The chemical problem at this site is how to cover aromatic and aliphatic side chains while also satisfying the charges and the exposed strand backbone beside them. The target was a bacterial YchJ-like middle NTF2-like domain-containing protein, and the binder was a 124-residue nanobody. Every structure here was predicted, and the binding outcomes were computed from those models rather than measured.

Target sequence: MAGCYCGSGVAYESCCGPIHEGAAKADTAEKLMRARYSAFGARKAEFLHQSLHPDHRHDHDIEATRRWAENAEWLGLQIVDVQGGGEADEEGSVEFIATYKEGGMVRPHHEISRFLKQDGDWYFVDGQLVVPKTEKRHQPKVGRNDPCPCGSGKKYKKCCGV

Starting nanobody: QVQLQESGGGLVQAGGSLRLSCAASGRTDSILMIGWFRQAPGKEREFVATVLVVFRSYVYADFVKGRFTLSRDNAKNMVYLQMNSLKPEDTAVYYCGAAIETTSDLSPTQYDYWGQGTQVTVSS

Predicted structure:
Amino acid sequence: MAGCYCGSGVAYESCCGPIHEGAAKADTAEKLMRARYSAFGARKAEFLHQSLHPDHRHDHDIEATRRWAENAEWLGLQIVDVQGGGEADEEGSVEFIATYKEGGMVRPHHEISRFLKQDGDWYFVDGQLVVPKTEKRHQPKVGRNDPCPCGSGKKYKKCCGV
Amino acid sequence: QVQLQESGGGLVQAGGSLRLSCAASGRTDSILMIGWFRQAPGKEREFVATVLVVFRSYVYADFVKGRFTLSRDNAKNMVYLQMNSLKPEDTAVYYCGAAIETTSDLSPTQYDYWGQGTQVTVSS
Repeated sequence: MAGCYCGSGVAYESCCGPIHEGAAKADTAEKLMRARYSAFGARKAEFLHQSLHPDHRHDHDIEATRRWAENAEWLGLQIVDVQGGGEADEEGSVEFIATYKEGGMVRPHHEISRFLKQDGDWYFVDGQLVVPKTEKRHQPKVGRNDPCPCGSGKKYKKCCGV
Repeated sequence: QVQLQESGGGLVQAGGSLRLSCAASGRTDSILMIGWFRQAPGKEREFVATVLVVFRSYVYADFVKGRFTLSRDNAKNMVYLQMNSLKPEDTAVYYCGAAIETTSDLSPTQYDYWGQGTQVTVSS
């Protein structure tokens, strides 16, 4: 087996696999982040559910998560920064870029994720999307539902944006 | 297909609070982004707040400055916008929008389904 989905260079069965199966636990926020990314690639939706902080698990749509993980191609993970989240810490954050392909398009997901330790176990809480400023100004290039600039008369998402 | 219904708008004095609700129905399992936009008379619809459902990533427009909080009740297929410390410039029709694809481009053209809107009016 090639290296783990998370990009550690270690085989999945020796990296995130034991964490997914409950034989090991992620003892840092970064390890949990890597295990959560790997769970999308390995289609471990139950792990994605169980690794959510208990106070935030109630609004998790596990079926939407499962469906999306199955419909996307998971291309890579880059850890950009880690703040806190060590074995002795009670909280931490991990900034990362996940790259995935969906609907024929390769997309980055750049996020600062927040983690909390509760009863000795790390949990994911929520994340803040990192968005380039020009996209926040409503200066969109071509929106998915806009007429395609090629002149086909189709929406961009059904023509050149496929 | 997805249907969205907003409620909770109304008239409130500056400094006050409102909670907007968005009830989602239909193919709600297909929703990958859901959030709020607003439109004042003579202006374009502008982004307020959204959640990227699977990533659980939240993002708020800069003008929110911590005054609004997006939340969900998945069991009821409800999305809420708690709006505190309201200002006259928050006066607008507020729309719930949902998308079946995930993107970091948060313009209105990235959203596939819309509610009819609910009016929020903030008086001085």

Numbering is sequential along each chain and follows no antibody scheme. In the starting model, the binder's CDR2 set Val54 and Phe55 against target Trp68 and neighbouring aromatics, while binder Arg56 and Tyr58 paired with the target backbone at Gly127 and Leu129. CDR1 also touched target Trp68, and CDR3 reached target Arg107. Each candidate was made from, and compared with, the best design so far, called the baseline.

## Candidate 1: R56Y and Q110D

The R56Y/Q110D variant was predicted to bind less tightly than the starting design, which stayed the baseline. In CDR2, Tyr56 still lay against target Leu52 and Phe124, but the arginine's salt bridge to target Asp59 became a hydrogen bond. In CDR3, Asp110 gained hydrogen bonds with target Arg144. Losing the charge pair may have outweighed that gain.

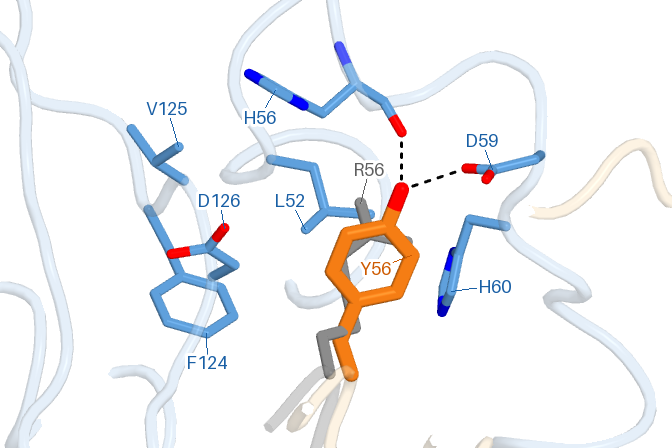
R56Y is shown with the old side chain gray, the new one orange and target residues blue, including Leu52, Asp59 and Phe124. Dashes in these pictures mark polar contacts in a single prediction; the text counts only contacts that most of the models share.

## Candidate 2: T102N and Q110R

Against the target, the T102N/Q110R form was predicted to perform better, and it became the baseline. In CDR3, Asn102 kept the threonine's backbone hydrogen bond to target Arg107, gave up the one to Tyr100, and reached Trp68. Binder Arg110 made no lasting contact. An amide resting against the indole is a plausible benefit, though the two mutations were not separated.

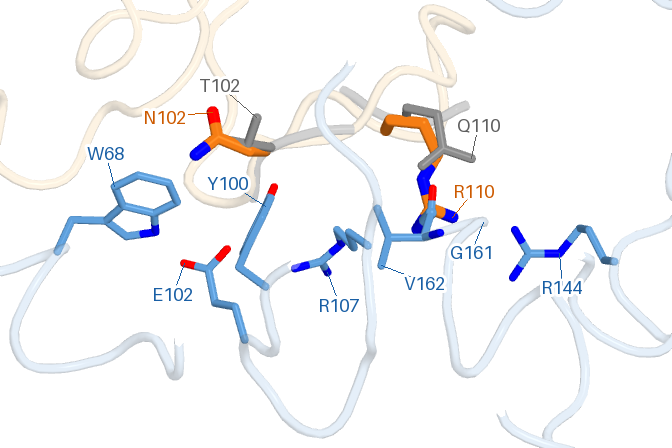
T102N and Q110R are shown with target Trp68, Tyr100, Arg107 and Arg144.

## Candidate 3: S104T and R110I

Carrying S104T and R110I in CDR3, the nanobody was expected to bind less readily, and neither was kept. Thr104 rested on target Leu129, which the serine had only grazed, while binder position 110 stayed out of contact. These contacts do not explain the decline.

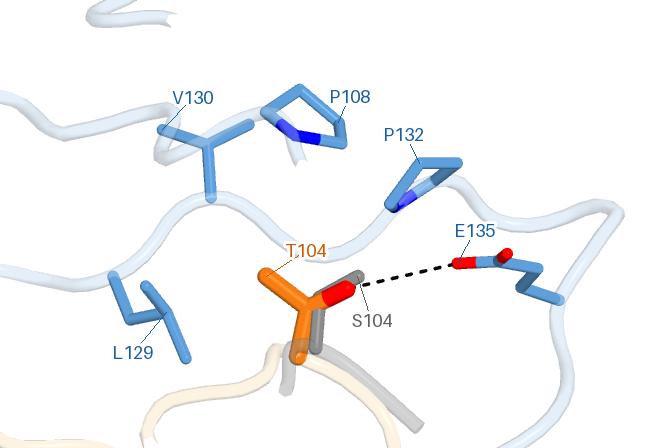
S104T is shown with target Pro108, Leu129 and Pro132.

## Candidate 4: R56G and N102S

With R56G and N102S, predicted binding ranked far below the baseline, which stood. Gly56 lost the arginine's salt bridge to target Asp59, its hydrogen bonds to the target backbone and nearly all its packing. Ser102 no longer touched target Trp68, and the whole binder shifted. Swapping a long side chain for flexible glycine probably loosened CDR2, although the serine may have contributed.

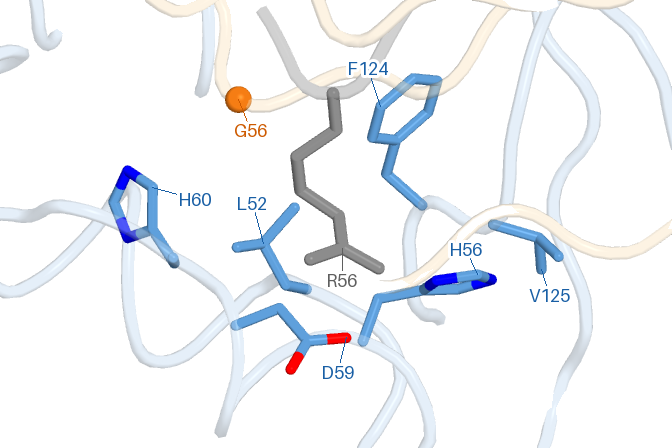
R56G is shown with target Leu52, His56, Asp59 and Phe124.

## Candidate 5: F55Y and N102A

For F55Y with N102A, the computed verdict was a severely impaired binder, and both were dropped. In CDR2, Phe55 had contacted target Trp68, Trp74 and His109, whereas Tyr55 lay against Phe40, Phe96, Glu111 and Phe124. Binder Ala102 still touched target Trp68. The relocation suggests that the ring's original niche accommodated a hydroxyl poorly.

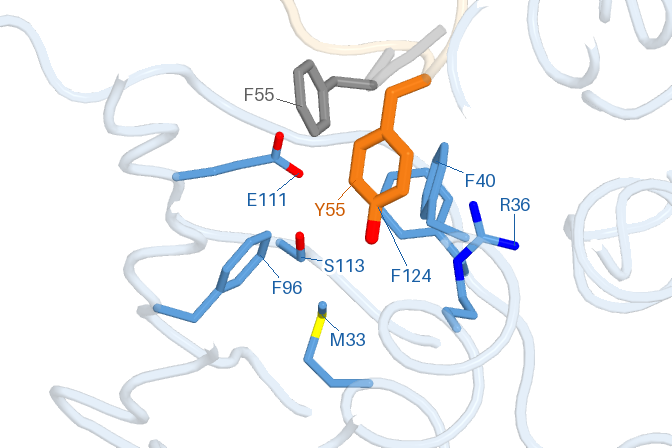
F55Y is shown with target Phe40, Phe96, Glu111 and Phe124.

## Candidate 6: L32V and D105E

The L32V/D105E variant was predicted to bind far less tightly and was discarded. In CDR1, Val32 lost the leucine's contact with target Trp68, presumably because valine is shorter. CDR3 position 105 had no stable partner as either acid, so any part it played is not evident from its contacts.

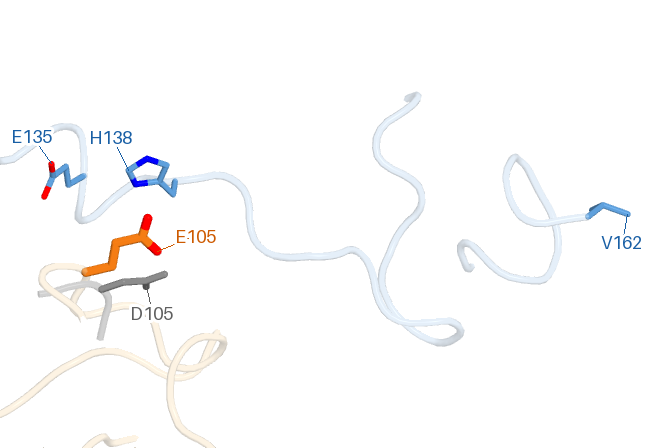
D105E is shown with target Glu135, His138 and Val162.

## Candidate 7: L32A and N102A

The L32A/N102A form performed worse in the predictions, leaving the baseline unchanged. Both binder positions lost contact with target Trp68, although Ala102 kept its backbone hydrogen bond to target Arg107. The binder also moved, which would fit a role for the larger side chains in holding it against the tryptophan.

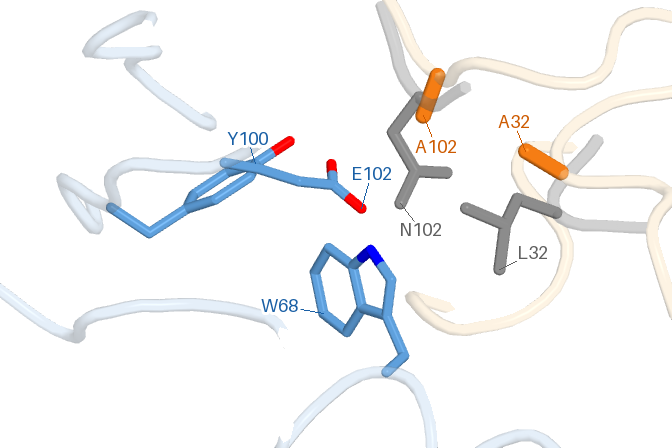
L32A and N102A are shown with target Trp68, Tyr100 and Glu102.

## Candidate 8: D29F, E101Y and N102S

Given D29F, E101Y and N102S, the nanobody was expected to bind far less readily, and none was retained. In the baseline, Asp29 in CDR1 formed a salt bridge with target Arg67, Glu101 in CDR3 formed one with target Arg107, and Asn102 touched target Trp68. Removing both acids may have cost charge complementarity, but the variant could not be placed reliably, so its contacts are unknown.

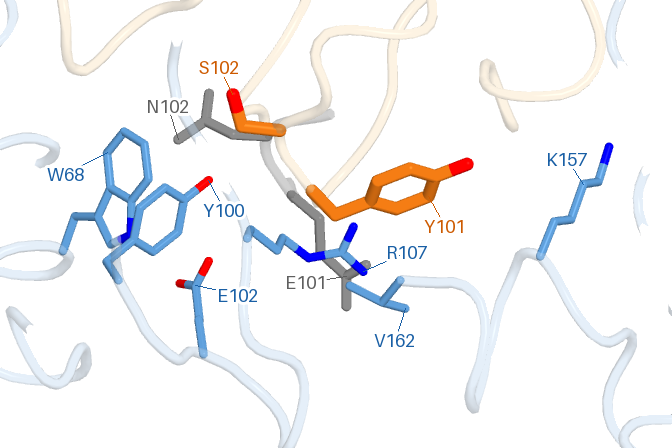
E101Y and N102S are shown with target Trp68, Tyr100 and Arg107.

## Candidate 9: D29S, S57A and T109S

With D29S, S57A and T109S, predicted binding ranked above the baseline, and all three were carried forward. Ser29 held target Arg67 by a hydrogen bond in place of the salt bridge. In CDR2, Ala57 gave up the serine's hydrogen bonds to target His109 and Glu111 and sat against Glu111 and Leu129. Binder position 109, in CDR3, remained out of contact. Polar groups must shed water to pair up, so the lost bonds may have been worth little.

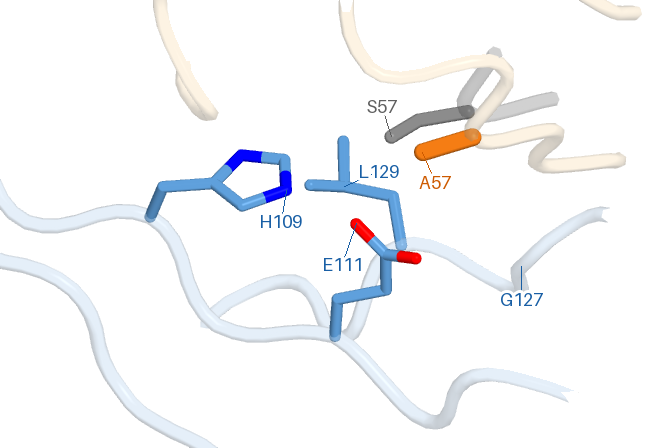
S57A is shown with target His109, Glu111 and Leu129.

## Candidate 10: F55L, E101G and R110S

For F55L, E101G and R110S together, the modelled verdict was a much poorer binder, so the baseline stood. Leu55 touched target Phe40, Trp68 and His109 but missed Trp74. Gly101 lost the salt bridge to target Arg107. Ser110 removed a positive charge from near that same arginine, but any relief was apparently too small to compensate.

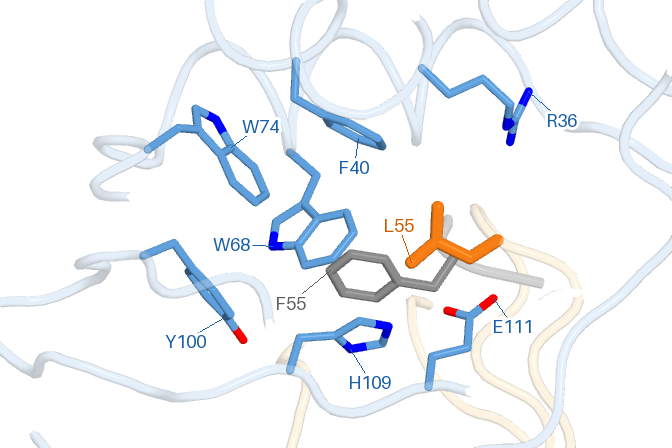
F55L is shown with target Phe40, Trp68, Trp74 and His109.

## Candidate 11: S104F and S109A

The S104F/S109A variant was predicted to bind far less tightly and was set aside. Ser104 had only brushed target Leu129, Val131 and Pro132, whereas Phe104 leaned on target Pro108. Binder position 109 still had no partner. Binder Ala57 also lost target Leu129, so the bulky ring may have disturbed nearby packing.

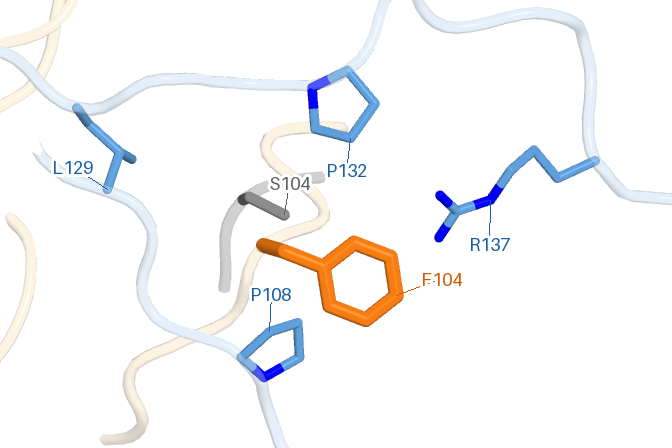
S104F is shown with target Pro108, Leu129 and Pro132.

## Candidate 12: F55N and Y58N

Against the target, the F55N/Y58N form was computed to perform worse, and it was not kept. Asn55 left target Trp68, Trp74 and His109 to hydrogen-bond with Glu111 and touch Phe124. Binder Asn58 preserved the backbone pairing but lost the tyrosine's contact with target Asp126. The binder shifted, suggesting that strand pairing alone could not replace the two CDR2 rings.

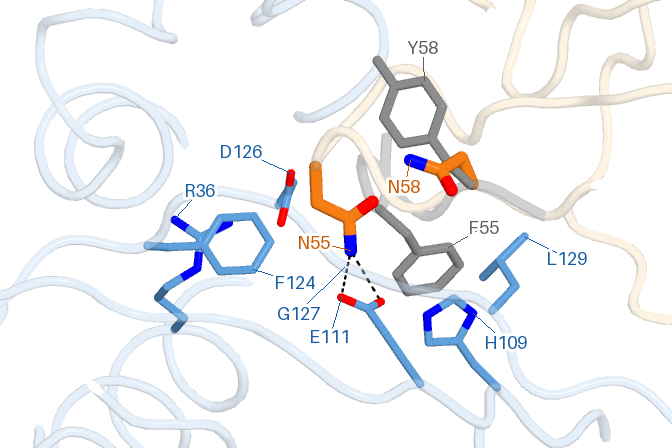
F55N and Y58N are shown with target Glu111, Phe124, Asp126 and Gly127.

## Candidate 13: V59D and D105E

Bearing V59D and D105E, the nanobody was expected to bind far less readily, and both were rejected. The new aspartate in CDR2 touched target Leu129 just as the valine had, and binder Glu105 again lacked a partner. A carboxylate against leucine probably carries a desolvation cost. However, D105E also accompanied the large loss in candidate 6 and cannot be assumed harmless.

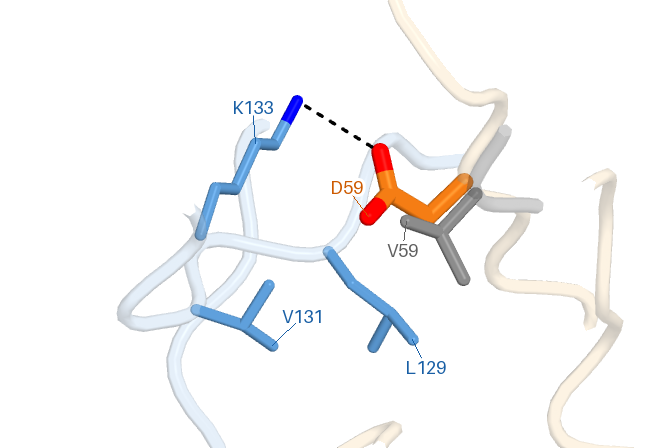
V59D is shown with target Leu129, Val131 and Lys133.

## Candidate 14: L52H and V59Y

With L52H and V59Y in CDR2, predicted binding ranked alongside the baseline, which was retained. Binder His52 contacted target Trp68 instead of Leu129, while binder Tyr59 kept target Leu129 and extended to Val131. Either both positions tolerated the change, or a gain offset a loss.

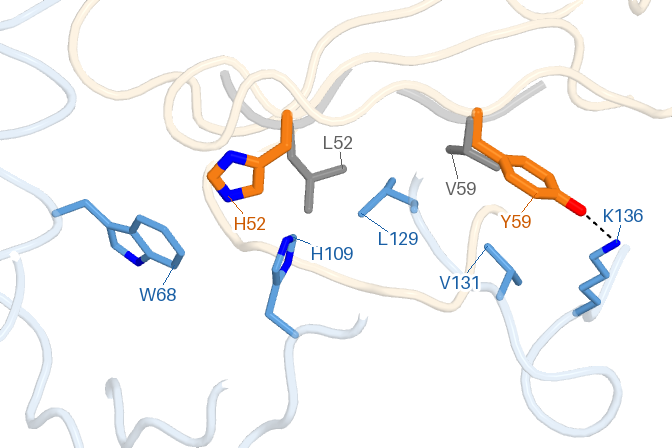
L52H and V59Y are shown with target Trp68, Leu129 and Val131.

## Candidate 15: S30Y and L52S

For S30Y with L52S, the predicted verdict was an improved binder, and it became the baseline. In CDR1, Ser30 had lacked a lasting contact, but Tyr30 both lay against target Arg67 and hydrogen-bonded to it. Binder Ser52 gave up target Leu129 and only skimmed His109. Elsewhere, binder Phe55 gained target Phe40. Tyrosine offers arginine an aromatic face and a hydroxyl, a plausible source of the gain, though the smaller residue at 52 may also have helped.

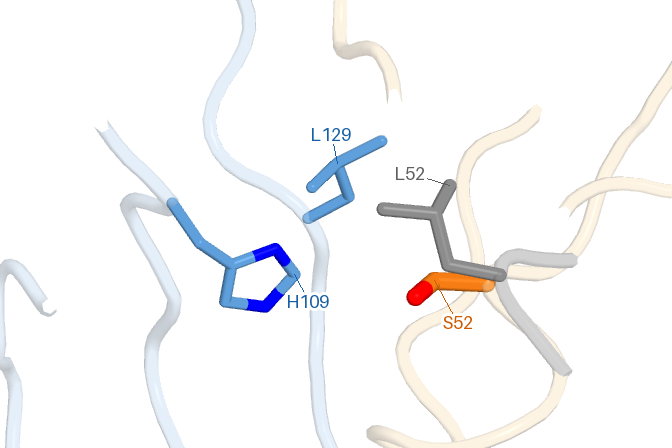
L52S is shown with target His109 and Leu129.

## Candidate 16: L32D and Y58V

The L32D/Y58V variant was predicted to bind far less tightly and was dropped. Asp32 traded the leucine's packing against target Trp68 for a hydrogen bond to it and a salt bridge to Arg67, but came close to the like charge of target Glu102. Val58 kept the backbone pairing and lost target Asp126. Repulsion and lost packing probably outweighed the new polar bonds.

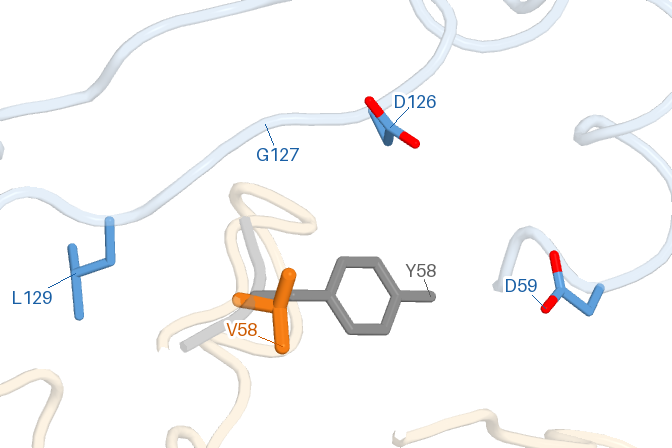
Y58V is shown with target Asp126, Gly127 and Leu129.

## Candidate 17: R56S and D105H

The R56S/D105H form performed worse in the predictions, and the baseline held. Ser56 retained contact with target Phe124 and the backbone bond to Gly127, but lost target Leu52, the Asp59 salt bridge and the bonds to His56 and Val125. Binder His105 found no stable partner. Serine was presumably too short, as well as uncharged, to replace arginine.

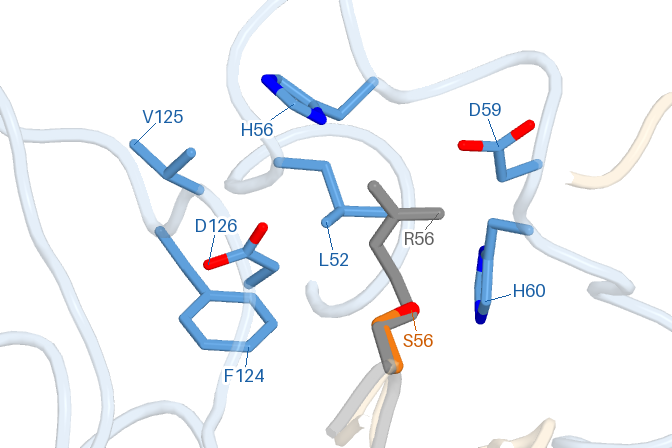
R56S is shown with target Leu52, Asp59, Phe124 and Val125.

## Candidate 18: S29L, F55I and T103K

After S29L, F55I and T103K, the nanobody was expected to bind far less readily, and none was adopted. Leu29 lost target Glu63 and bonded to Arg67 only through its own backbone. Ile55 lost target Trp74, as leucine had. In CDR3, Thr103 had hardly met the target, whereas Lys103 put a positive charge near target Arg107. Any of these could have contributed.

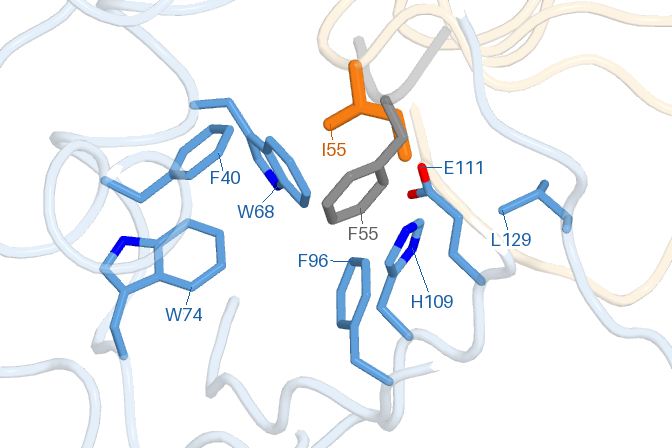
F55I is shown with target Phe40, Trp68, Trp74 and His109.

## The resulting design

Candidate 15 was the best overall, with predicted binding far better than that of the starting nanobody. It carried D29S, S30Y, L52S, S57A, T102N, T109S and Q110R.

Final sequence: QVQLQESGGGLVQAGGSLRLSCAASGRTSYILMIGWFRQAPGKEREFVATVSVVFRAYVYADFVKGRFTLSRDNAKNMVYLQMNSLKPEDTAVYYCGAAIENTSDLSPSRYDYWGQGTQVTVSS

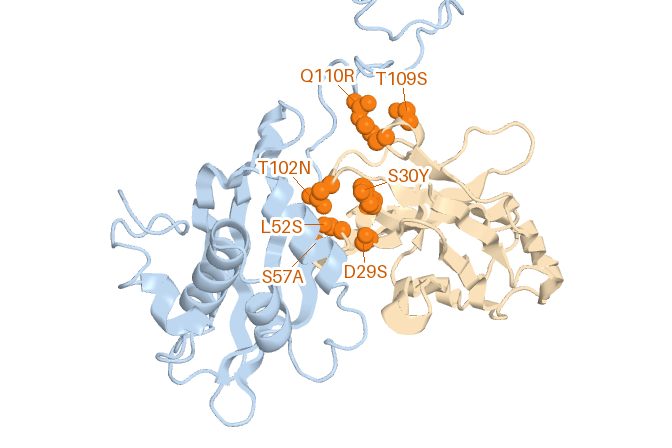
The final complex is shown with the target pale blue, the binder pale orange and side chains that differ from the start as orange spheres.

## What this target wants

Mutations always came in groups, so preferences at single positions are inferences. The predictions favored a CDR2 core of Phe55 among the target's aromatics and Arg56 reaching target Asp59 and the nearby backbone. Every replacement of Phe55 lost target Trp74, every replacement of Arg56 lost the salt bridge, and all those candidates fared worse. Beside that core, the models favored a small Ala57, Tyr58 over target Asp126, and an uncharged valine or tyrosine at binder position 59 against target Leu129.

In the other loops, they favored binder Leu32 and Asn102 against target Trp68, binder Ser29 and Tyr30 at target Arg67, and binder Glu101 opposite target Arg107. They disfavored designs that shortened binder Leu32, put an acid at binder position 32 or 59, removed the acid at 101, or introduced lysine at 103, extra bulk at 104 or glutamate at 105.